# Substitutions in an Antibody Fv Facing a HicB Family Antitoxin

Target, a type II toxin-antitoxin system HicB family antitoxin from Legionellaceae (possibly one domain of it), its residues written without a prefix: MNPMKLTAVIEQDEFGFSAYIEQISGINTQGDDLNEVRDNLKEALSIIADIKGIHDYKITKEVIIDKSSSIHQTSRES

Starting binder, an antibody Fv with heavy chain H: and light chain L:, each numbered sequentially: VH: EVQLVESGGGLVQPGGSLRLSCAASGYIFLLYSINWVRQAPGKGLEWVGRIHPSKGTTQYSGKFKGRFTISADTSKNTAYLQMNSLRAEDTAVYYCARGPMGSRGELDVWGQGTLVTVSS VL: DIQMTQSPSSLSASVGDRVTITCRSSQSVLKYNRNNYLEWYQQKPGKAPKLLIYKASILQSGVPSRFSGSGSGTDFTLTISSLQPEDFATYYCFQSLKIPLTFGQGTKVEIK

Predicted starting complex, target first:
């Protein structure tokens, strides 16, 4: 059987990063840099997947959304 | 309700040992750190150390390393503070407190504390 | 180690007063040029500390808006805009950037 293919969604704002797994609910984490939030997401995923009985999975896609640029563009242009 | 409850405090002689427990409930234990913080009577707060139960990694204030050991039993959602070679200056209320995963250290939930008295 | 120094060590104030407490760190607690790893805690006698503010300026859920934090790098301020009877307590700053994590010595806010 093929592993369950997962998408990591990473959102950046002025306070740092948050992340979740699109296909599995209950996996939400934070970090102050990109490497930290990736490491925290992988750790949270392994914990929640074990609780839910999901043992054959892989993150195959990562989407990064920069939410801070719309706020900063309007306030920091000058 | 997220809750931390310390236990195991009491009176102990200098040179003795004591193990404190921090029982956690109402959240997924493996997703957070557990920190130990102490407060001597009439004094300020002092961070002792922390454990990340998911990996078993620990960090200590250098003042306590070698005498104090932090551990966790993930099957019981419980962290421990093992204190050895106790001295009078270790007399304090000992709190456990929950912190986030990773390098952030804000302590958002605290137990009620347990008193350790080191006296002849 | 990062030393945290609070000022004043104690103060007396009346209900309704604006109260300002400062905290100075011996090294910068600013990371990524935007995140200050600095917290404020409130502690009432016989009780555990309560988180008020994290990352220097972010109010913890359930904390009244009269509390605010400001500052960056090494100099930080906790402000209570209009002191209430339940705010008479000891306040601690805390740096959470570098091991060992360290508290300030505390500031006791008392009834005048």

All structures and binding outcomes here are computed predictions; none has been measured.

## L:K31->R with L:Y32->K

In CDR-L1, what happens when L:K31->R and L:Y32->K are made together in the starting binder?

Result: the pair is computed to be highly favorable, and both substitutions enter the baseline. K31 has no steady target contact, whereas R31 forms salt bridges with D32 and E36. Y32 packs on D32 and D33 and hydrogen bonds to D33; K32 forms a salt bridge with D33 instead. Added positive charge probably suits this acidic patch, though the two effects are not separated.

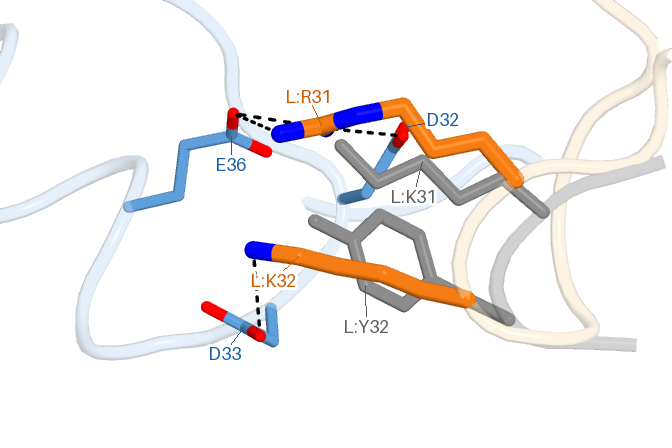
L:K31->R and L:Y32->K near D32, D33 and E36, with the old side chains gray, the new ones orange and the target's residues blue. Dashes in these pictures mark polar contacts in a single prediction; the discussion ignores those that don't recur across predictions.

## H:S103->G, H:R104->G and L:S57->P

How does the baseline respond to two glycines in CDR-H3, H:S103->G and H:R104->G, plus L:S57->P in CDR-L2?

Result: this design is a far poorer predicted binder, so the baseline stays. S103 hydrogen bonds to E36 and R104 to Q30; neither glycine keeps a steady contact. P57 does pack on F15, which S57 only grazes. Glycine has no side chain to replace the lost polar contacts, a likely contributor, but the three substitutions are not tested apart.

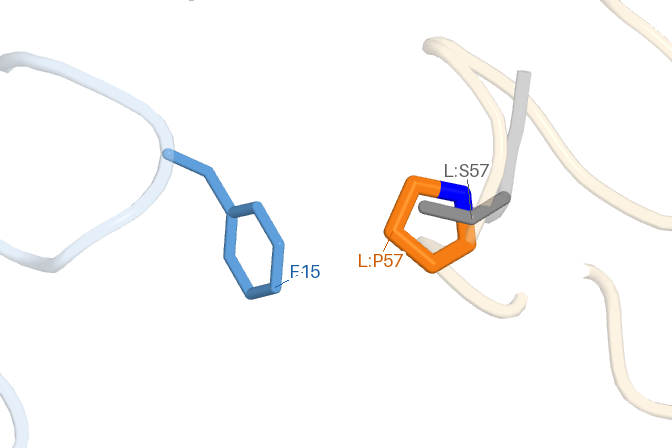
L:S57->P beside F15.

## L:R34->I with L:Y37->K

What follows from exchanging two CDR-L1 residues, L:R34->I and L:Y37->K?

Result: predicted binding is about the same, and neither substitution is carried forward. R34 packs on G16 and D32 and hydrogen bonds to the backbone of D32; I34 packs on F15 instead. Y37 packs on and hydrogen bonds to D32, while K37 forms a salt bridge with it. Each position trades one plausible contact for another, which may explain the even outcome.

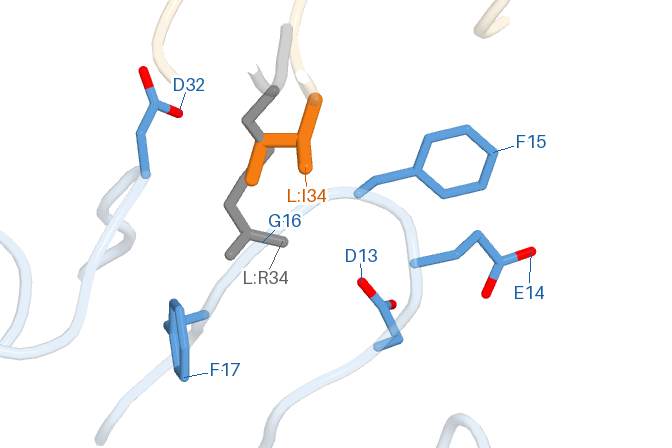
L:R34->I among loop residues E14, F15 and G16, with D32 nearby.

## H:L31->F with L:I58->P

Does a larger aromatic side chain in CDR-H1, H:L31->F, combined with L:I58->P in CDR-L2, change the prediction?

Result: it does, and the design is expected to be a much weaker binder; the baseline is kept. F31 still packs on A44, I47 and I48, as L31 does, and adds I27. P58 stays against F15, as I58 does. Elsewhere, the hydrogen bonds from H:S103 to E36 and H:R104 to Q30 disappear. The bulkier F may disturb its surroundings, but the direct contacts do not explain the drop.

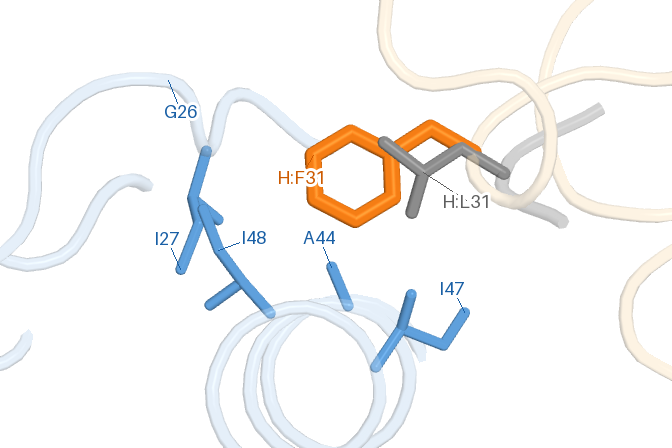
H:L31->F against A44, I47 and I48, with G26 and I27 also drawn.

## H:I28->T, H:M101->F and L:S57->P

What is the combined effect of H:I28->T in CDR-H1, H:M101->F in CDR-H3 and L:S57->P in CDR-L2?

Result: the trio is computed to be unfavorable, and the baseline does not change. T28 packs on I48 rather than I51. F101 keeps E43 and A44 but exchanges N40 for I47, and P57 packs on F15. Hydrogen bonds from H:S54 to E43, H:S103 to E36 and H:R104 to Q30 are lost, while H:R104 gains a salt bridge with E36 and L:K55 a hydrogen bond to Q30. With gains and losses so mixed, the contacts give no clear reason.

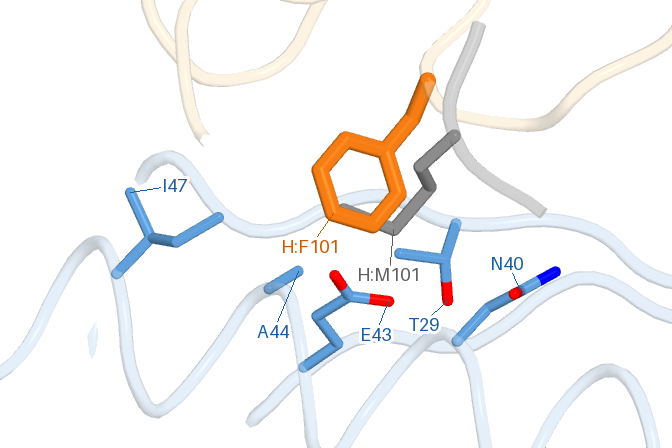
H:M101->F near N40, E43, A44 and I47, with T29 also drawn.

## H:L31->A with L:Y37->S

What if two side chains are cut down at once, H:L31->A in CDR-H1 and L:Y37->S in CDR-L1?

Result: the pair is predicted to diminish binding greatly, so both residues revert. L31 packs on A44, I47 and I48, and Y37 packs on and hydrogen bonds to D32. The model cannot place either replacement reliably against the target. Alanine is much smaller than leucine, so lost hydrophobic cover over the helix is a plausible cause, though S37 may contribute.

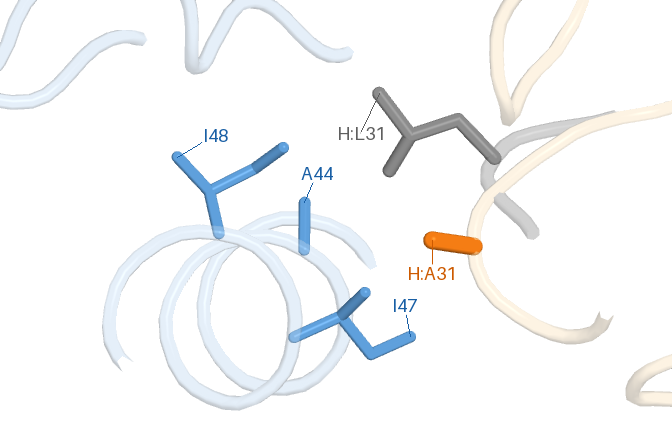
H:L31->A facing A44, I47 and I48.

## H:R104->F, L:R31->K and L:I99->S

How does the baseline fare with H:R104->F in CDR-H3, L:R31->K in CDR-L1 and L:I99->S in CDR-L3?

Result: it fares far worse, with a much weaker predicted interaction, and none of the three is kept. K31 retains the salt bridges of R31 with D32 and E36. Position 99 has no steady target contact before or after. F104, however, loses the hydrogen bond that R104 makes to Q30, although H:E106 gains one there. A nonpolar aromatic side chain may suit polar Q30 poorly, but the design does not isolate this effect.

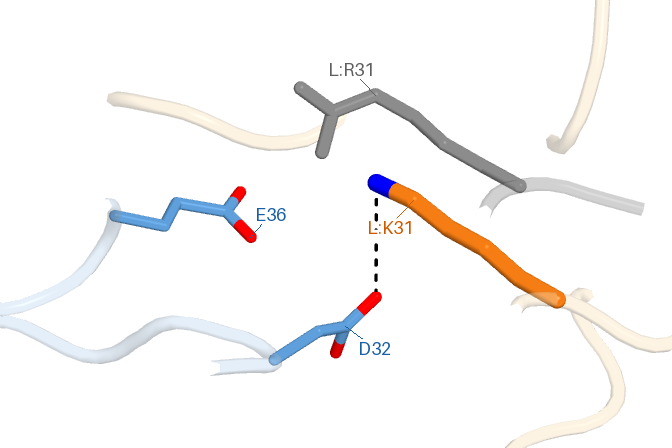
L:R31->K near D32 and E36.

## H:G102->D, H:E106->Q and L:R34->I

Two CDR-H3 substitutions, H:G102->D and H:E106->Q, join L:R34->I in CDR-L1. Where does this leave the design?

Result: it is a better predicted binder, and all three substitutions enter the baseline. G102 only brushes N40; D102 packs on T29, Q30 and N40 and hydrogen bonds to the backbone of Q30. Q106 gains a hydrogen bond to Q30, and I34 moves from G16 and D32 to F15. H:S103 loses its hydrogen bond to E36. New polar contacts around Q30 probably help, but credit belongs to the set.

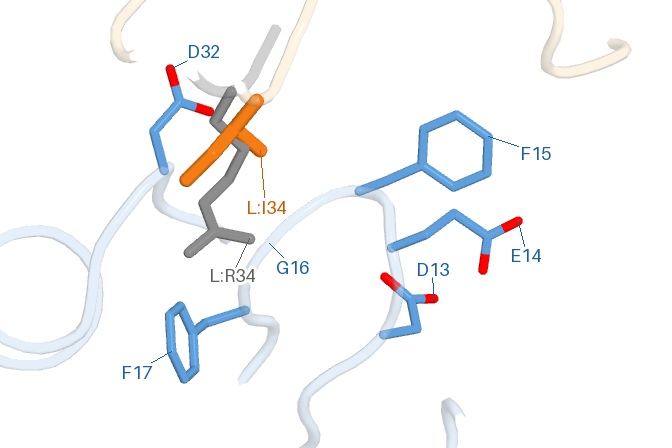
L:R34->I among E14, F15, G16 and D32.

## H:D102->N with L:I34->N

What happens when asparagine is placed at two positions, H:D102->N in CDR-H3 and L:I34->N in CDR-L1?

Result: the design is expected to be a far weaker binder, and the baseline stands. N102 packs on and hydrogen bonds to N40, but gives up T29 and Q30, including the hydrogen bond to the Q30 backbone. N34 has no steady contact, where I34 packs on F15. Polar asparagine is probably a poorer partner for F15 than isoleucine, though either position could be responsible.

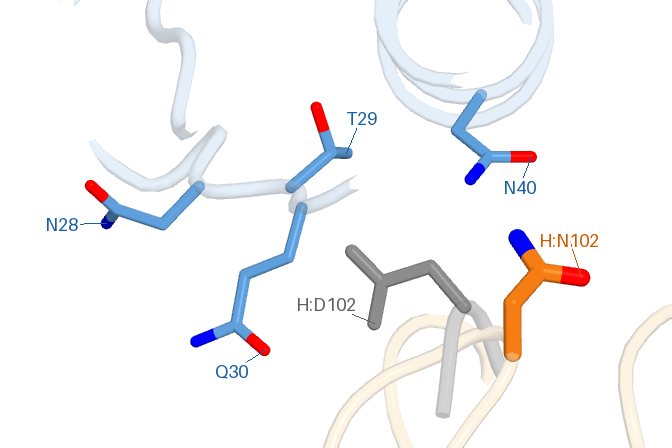
H:D102->N near Q30 and N40, with N28 and T29 also drawn.

## H:L30->G with L:K32->R

Can the baseline absorb H:L30->G in CDR-H1 together with L:K32->R in CDR-L1?

Result: not according to the prediction, which is unfavorable, and the baseline remains. L30 packs on I47, while G30 scarcely reaches it. R32 keeps the salt bridges of K32 with D33 and E36. Nearby, H:S54 gains packing on I47 but loses its hydrogen bond to E43. Glycine offers no side chain to cover I47, so position 30 is the likelier source of the loss.

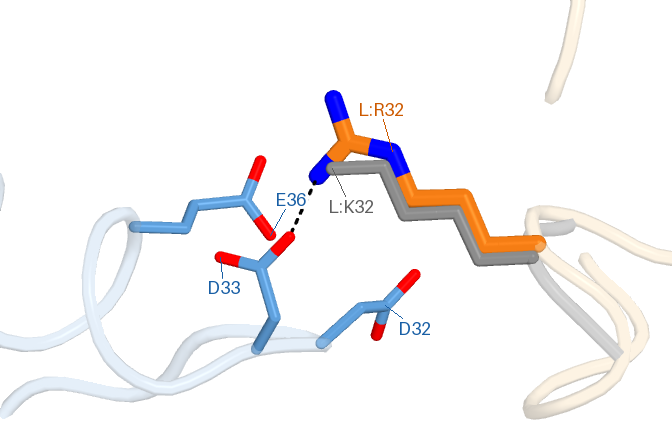
L:K32->R near D32, D33 and E36.

## H:L30->S with H:K55->E

What is predicted when H:L30->S in CDR-H1 accompanies a charge reversal in CDR-H2, H:K55->E?

Result: binding is predicted to diminish sharply, and neither substitution survives. S30 has only marginal contact with I47, on which L30 packs. K55 forms a salt bridge with E43; E55 instead brings a second negative charge close to it. Repulsion between like charges is a plausible reason, along with lost hydrophobic contact at position 30.

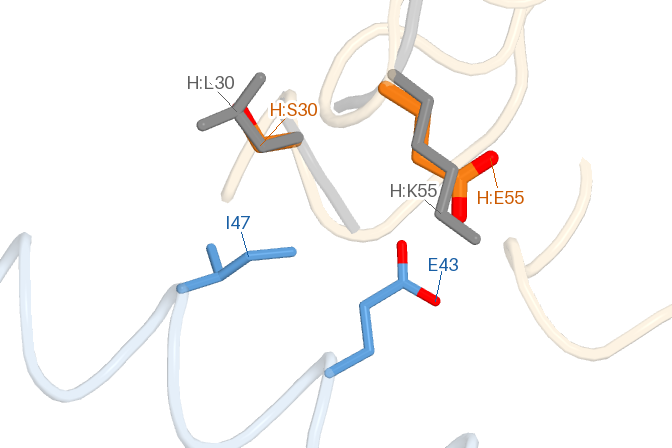
H:K55->E and H:L30->S near E43 and I47.

## H:S33->N with H:H52->K

How does the prediction move with H:S33->N in CDR-H1 and H:H52->K in CDR-H2?

Result: the pair is predicted to boost binding, and both substitutions join the baseline. H52 has no steady target contact, whereas K52 forms a salt bridge with E43. H:K55 loses its own salt bridge with that residue, so one contact partly replaces another. Position 33 makes no steady contact before or after. A positive charge at 52 suits acidic E43, but the contacts do not fully account for the gain.

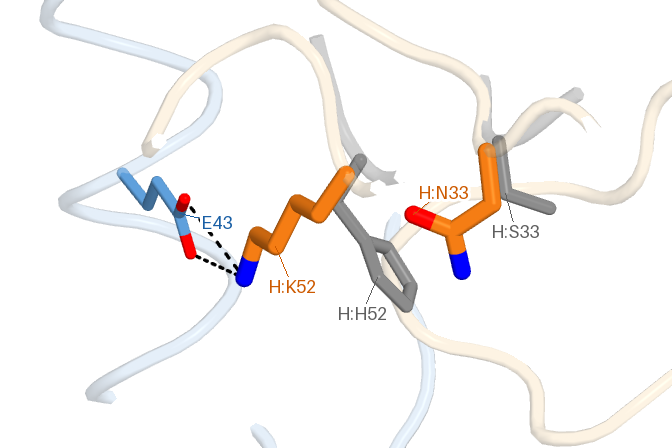
H:H52->K and H:S33->N near E43.

## L:N35->V with L:Y37->I

What do two aliphatic residues in CDR-L1, L:N35->V and L:Y37->I, do to the design?

Result: they make it a far poorer predicted binder, so the baseline is retained. V35 still packs on F15 but loses the hydrogen bonds of N35 to the F15 backbone and to D32. I37 has no steady contact, where Y37 packs on and hydrogen bonds to D32. L:R31 also loses its salt bridge with E36. Aliphatic side chains cannot hydrogen bond to D32, a likely problem for the pair.

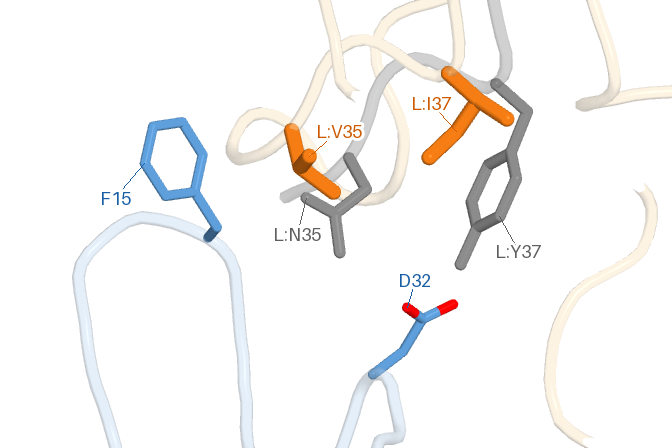
L:N35->V and L:Y37->I near F15 and D32.

## L:K32->Y with L:N35->K

Suppose the positive charge moves within CDR-L1, through L:K32->Y and L:N35->K. What follows?

Result: the design is computed to be strongly unfavorable, and the baseline holds. K32 forms salt bridges with D33 and E36; Y32 packs on D32 and D33 and hydrogen bonds to D33. K35 gains a salt bridge with D32 and hydrogen bonds to the backbones of F15 and G31, but no longer packs on F15. L:I34 also leaves F15. Losing positive charge at 32 may hurt, although K35 could equally be at fault.

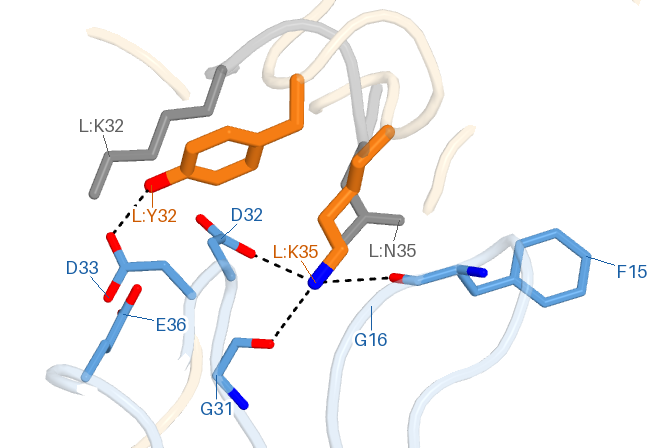
L:N35->K and L:K32->Y near F15, D32, D33 and E36, with G16 and G31 also drawn.

## H:L30->F, H:D102->N and L:I58->K

Three loops change here: H:L30->F in CDR-H1, H:D102->N in CDR-H3 and L:I58->K in CDR-L2. How does the design compare with the baseline?

Result: it is a poorer predicted binder, and the baseline is unchanged. F30 still packs on I47 and K58 on F15. N102 keeps N40 but loses T29 and Q30. H:S54 also loses its hydrogen bond to E43, and L:I34 its packing on F15. The reduced contact at 102 is the clearest direct change, but it cannot be given sole blame.

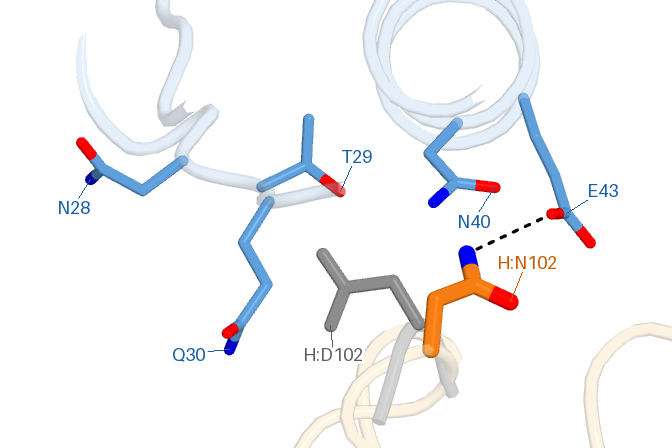
H:D102->N near Q30, N40 and E43, with N28 and T29 also drawn.

## H:I28->F, H:L30->M and H:L31->F

What if CDR-H1 is given three other hydrophobic residues, H:I28->F, H:L30->M and H:L31->F?

Result: the trio is expected to be a weaker binder, and the baseline keeps its original residues. I28 lightly touches I47, I48 and I51; F28 reaches only I51, and just as lightly. M30 has slight contact with I47, on which L30 packs. F31 retains A44, I47 and I48. Similar hydrophobicity does not guarantee a similar fit, a plausible reading of this result.

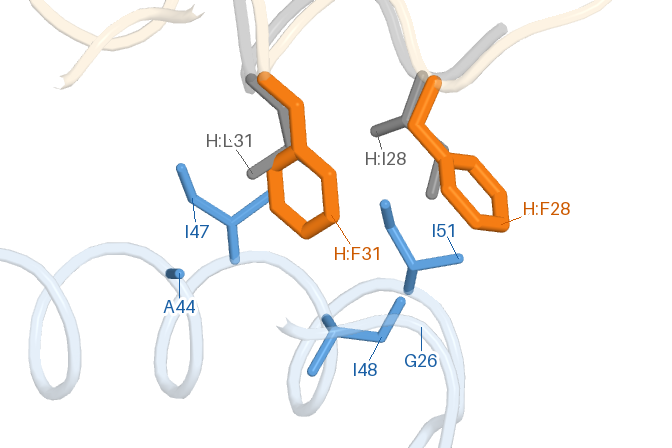
H:L31->F and H:I28->F near A44, I47, I48 and I51, with G26 also drawn.

## H:S54->G with L:Y37->V

Which way does the prediction go when H:S54->G in CDR-H2 is paired with L:Y37->V in CDR-L1?

Result: neither way, since predicted binding is essentially unchanged, and the baseline is kept. G54 loses the hydrogen bond of S54 to E43, and V37 loses the contacts of Y37 with D32. L:N35 also gives up its contacts with F15. In return, L:K32 packs on D32 and D33, and L:I34 packs on E14. These new contacts may offset the losses.

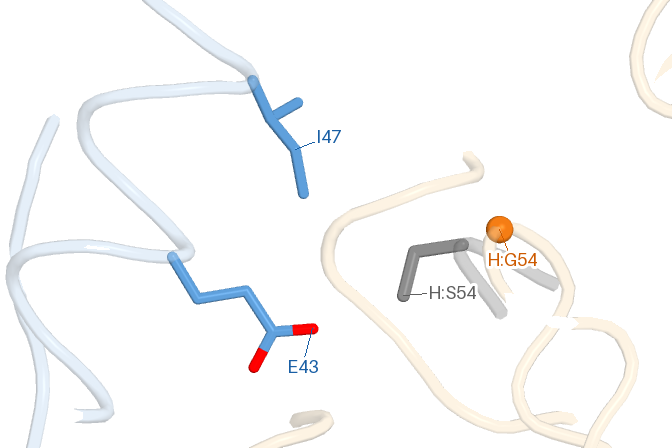
H:S54->G near E43 and I47.

## H:S103->E, L:K32->R and L:I34->V

What comes of H:S103->E in CDR-H3 alongside L:K32->R and L:I34->V in CDR-L1?

Result: the design is computed to be neither better nor worse in any clear way, and the baseline stays. E103 packs on Q30, which S103 barely meets. R32 preserves the salt bridges with D33 and E36, while V34 moves from F15 to D32. Hydrogen bonds to Q30 from H:Q106 and L:K55 are lost. Both light-chain substitutions keep the general chemistry of the originals, which may help explain the small effect.

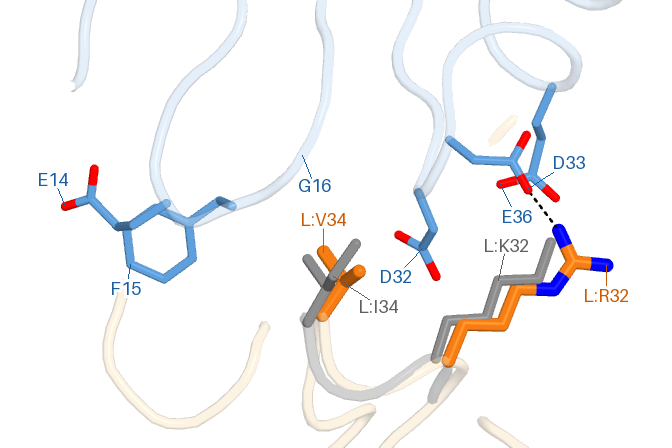
L:I34->V and L:K32->R near F15, D32, D33 and E36, with E14 and G16 also drawn.

## The overall best design

The best design carries H:S33->N, H:H52->K, H:G102->D, H:E106->Q, L:K31->R, L:Y32->K and L:R34->I. It is predicted to bind far better than the starting binder.

Sequence of the best design: VH: EVQLVESGGGLVQPGGSLRLSCAASGYIFLLYNINWVRQAPGKGLEWVGRIKPSKGTTQYSGKFKGRFTISADTSKNTAYLQMNSLRAEDTAVYYCARGPMDSRGQLDVWGQGTLVTVSS VL: DIQMTQSPSSLSASVGDRVTITCRSSQSVLRKNINNYLEWYQQKPGKAPKLLIYKASILQSGVPSRFSGSGSGTDFTLTISSLQPEDFATYYCFQSLKIPLTFGQGTKVEIK

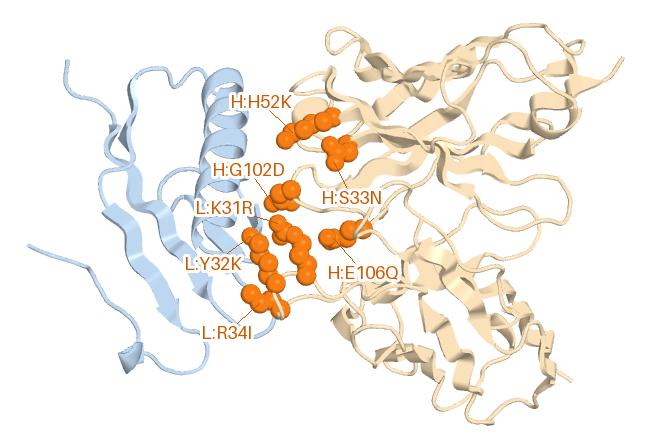
The whole final complex, with the target pale blue, the binder pale orange and the side chains that differ from the start shown as orange spheres.

## What this target wants from a binder

The predictions favor positive charge facing the target's acidic residues. L:R31 and L:K32 meet D32, D33 and E36, and H:K52 meets E43. R at L:32 keeps the same salt bridges, while an acidic residue at H:55 is best avoided near E43.

The helix surface around A44, I47 and I48 favors leucine at H:30 and H:31. G, S, F and M at 30, and A and F at 31, all appear in poorer designs, though always beside other substitutions.

Near Q30, the predictions favor D at H:102; N appears there in two poorer designs. R at H:104 also looks worth keeping, since G and F both accompany large losses.

Around F15, a hydrophobic residue at L:34 looks suitable: I and V rank alike, while N accompanies a large loss. N at L:35 is favored over V or K, and I at L:58 over P or K. P at L:57 is best avoided, despite its contact with F15. These cautions also come from combined substitutions.

Some positions seem more forgiving. G at H:54, E at H:103, and K or V at L:37 appear in designs ranked level with the baseline. A single lost contact is therefore weak evidence, and testing substitutions one at a time would resolve much of the remaining doubt.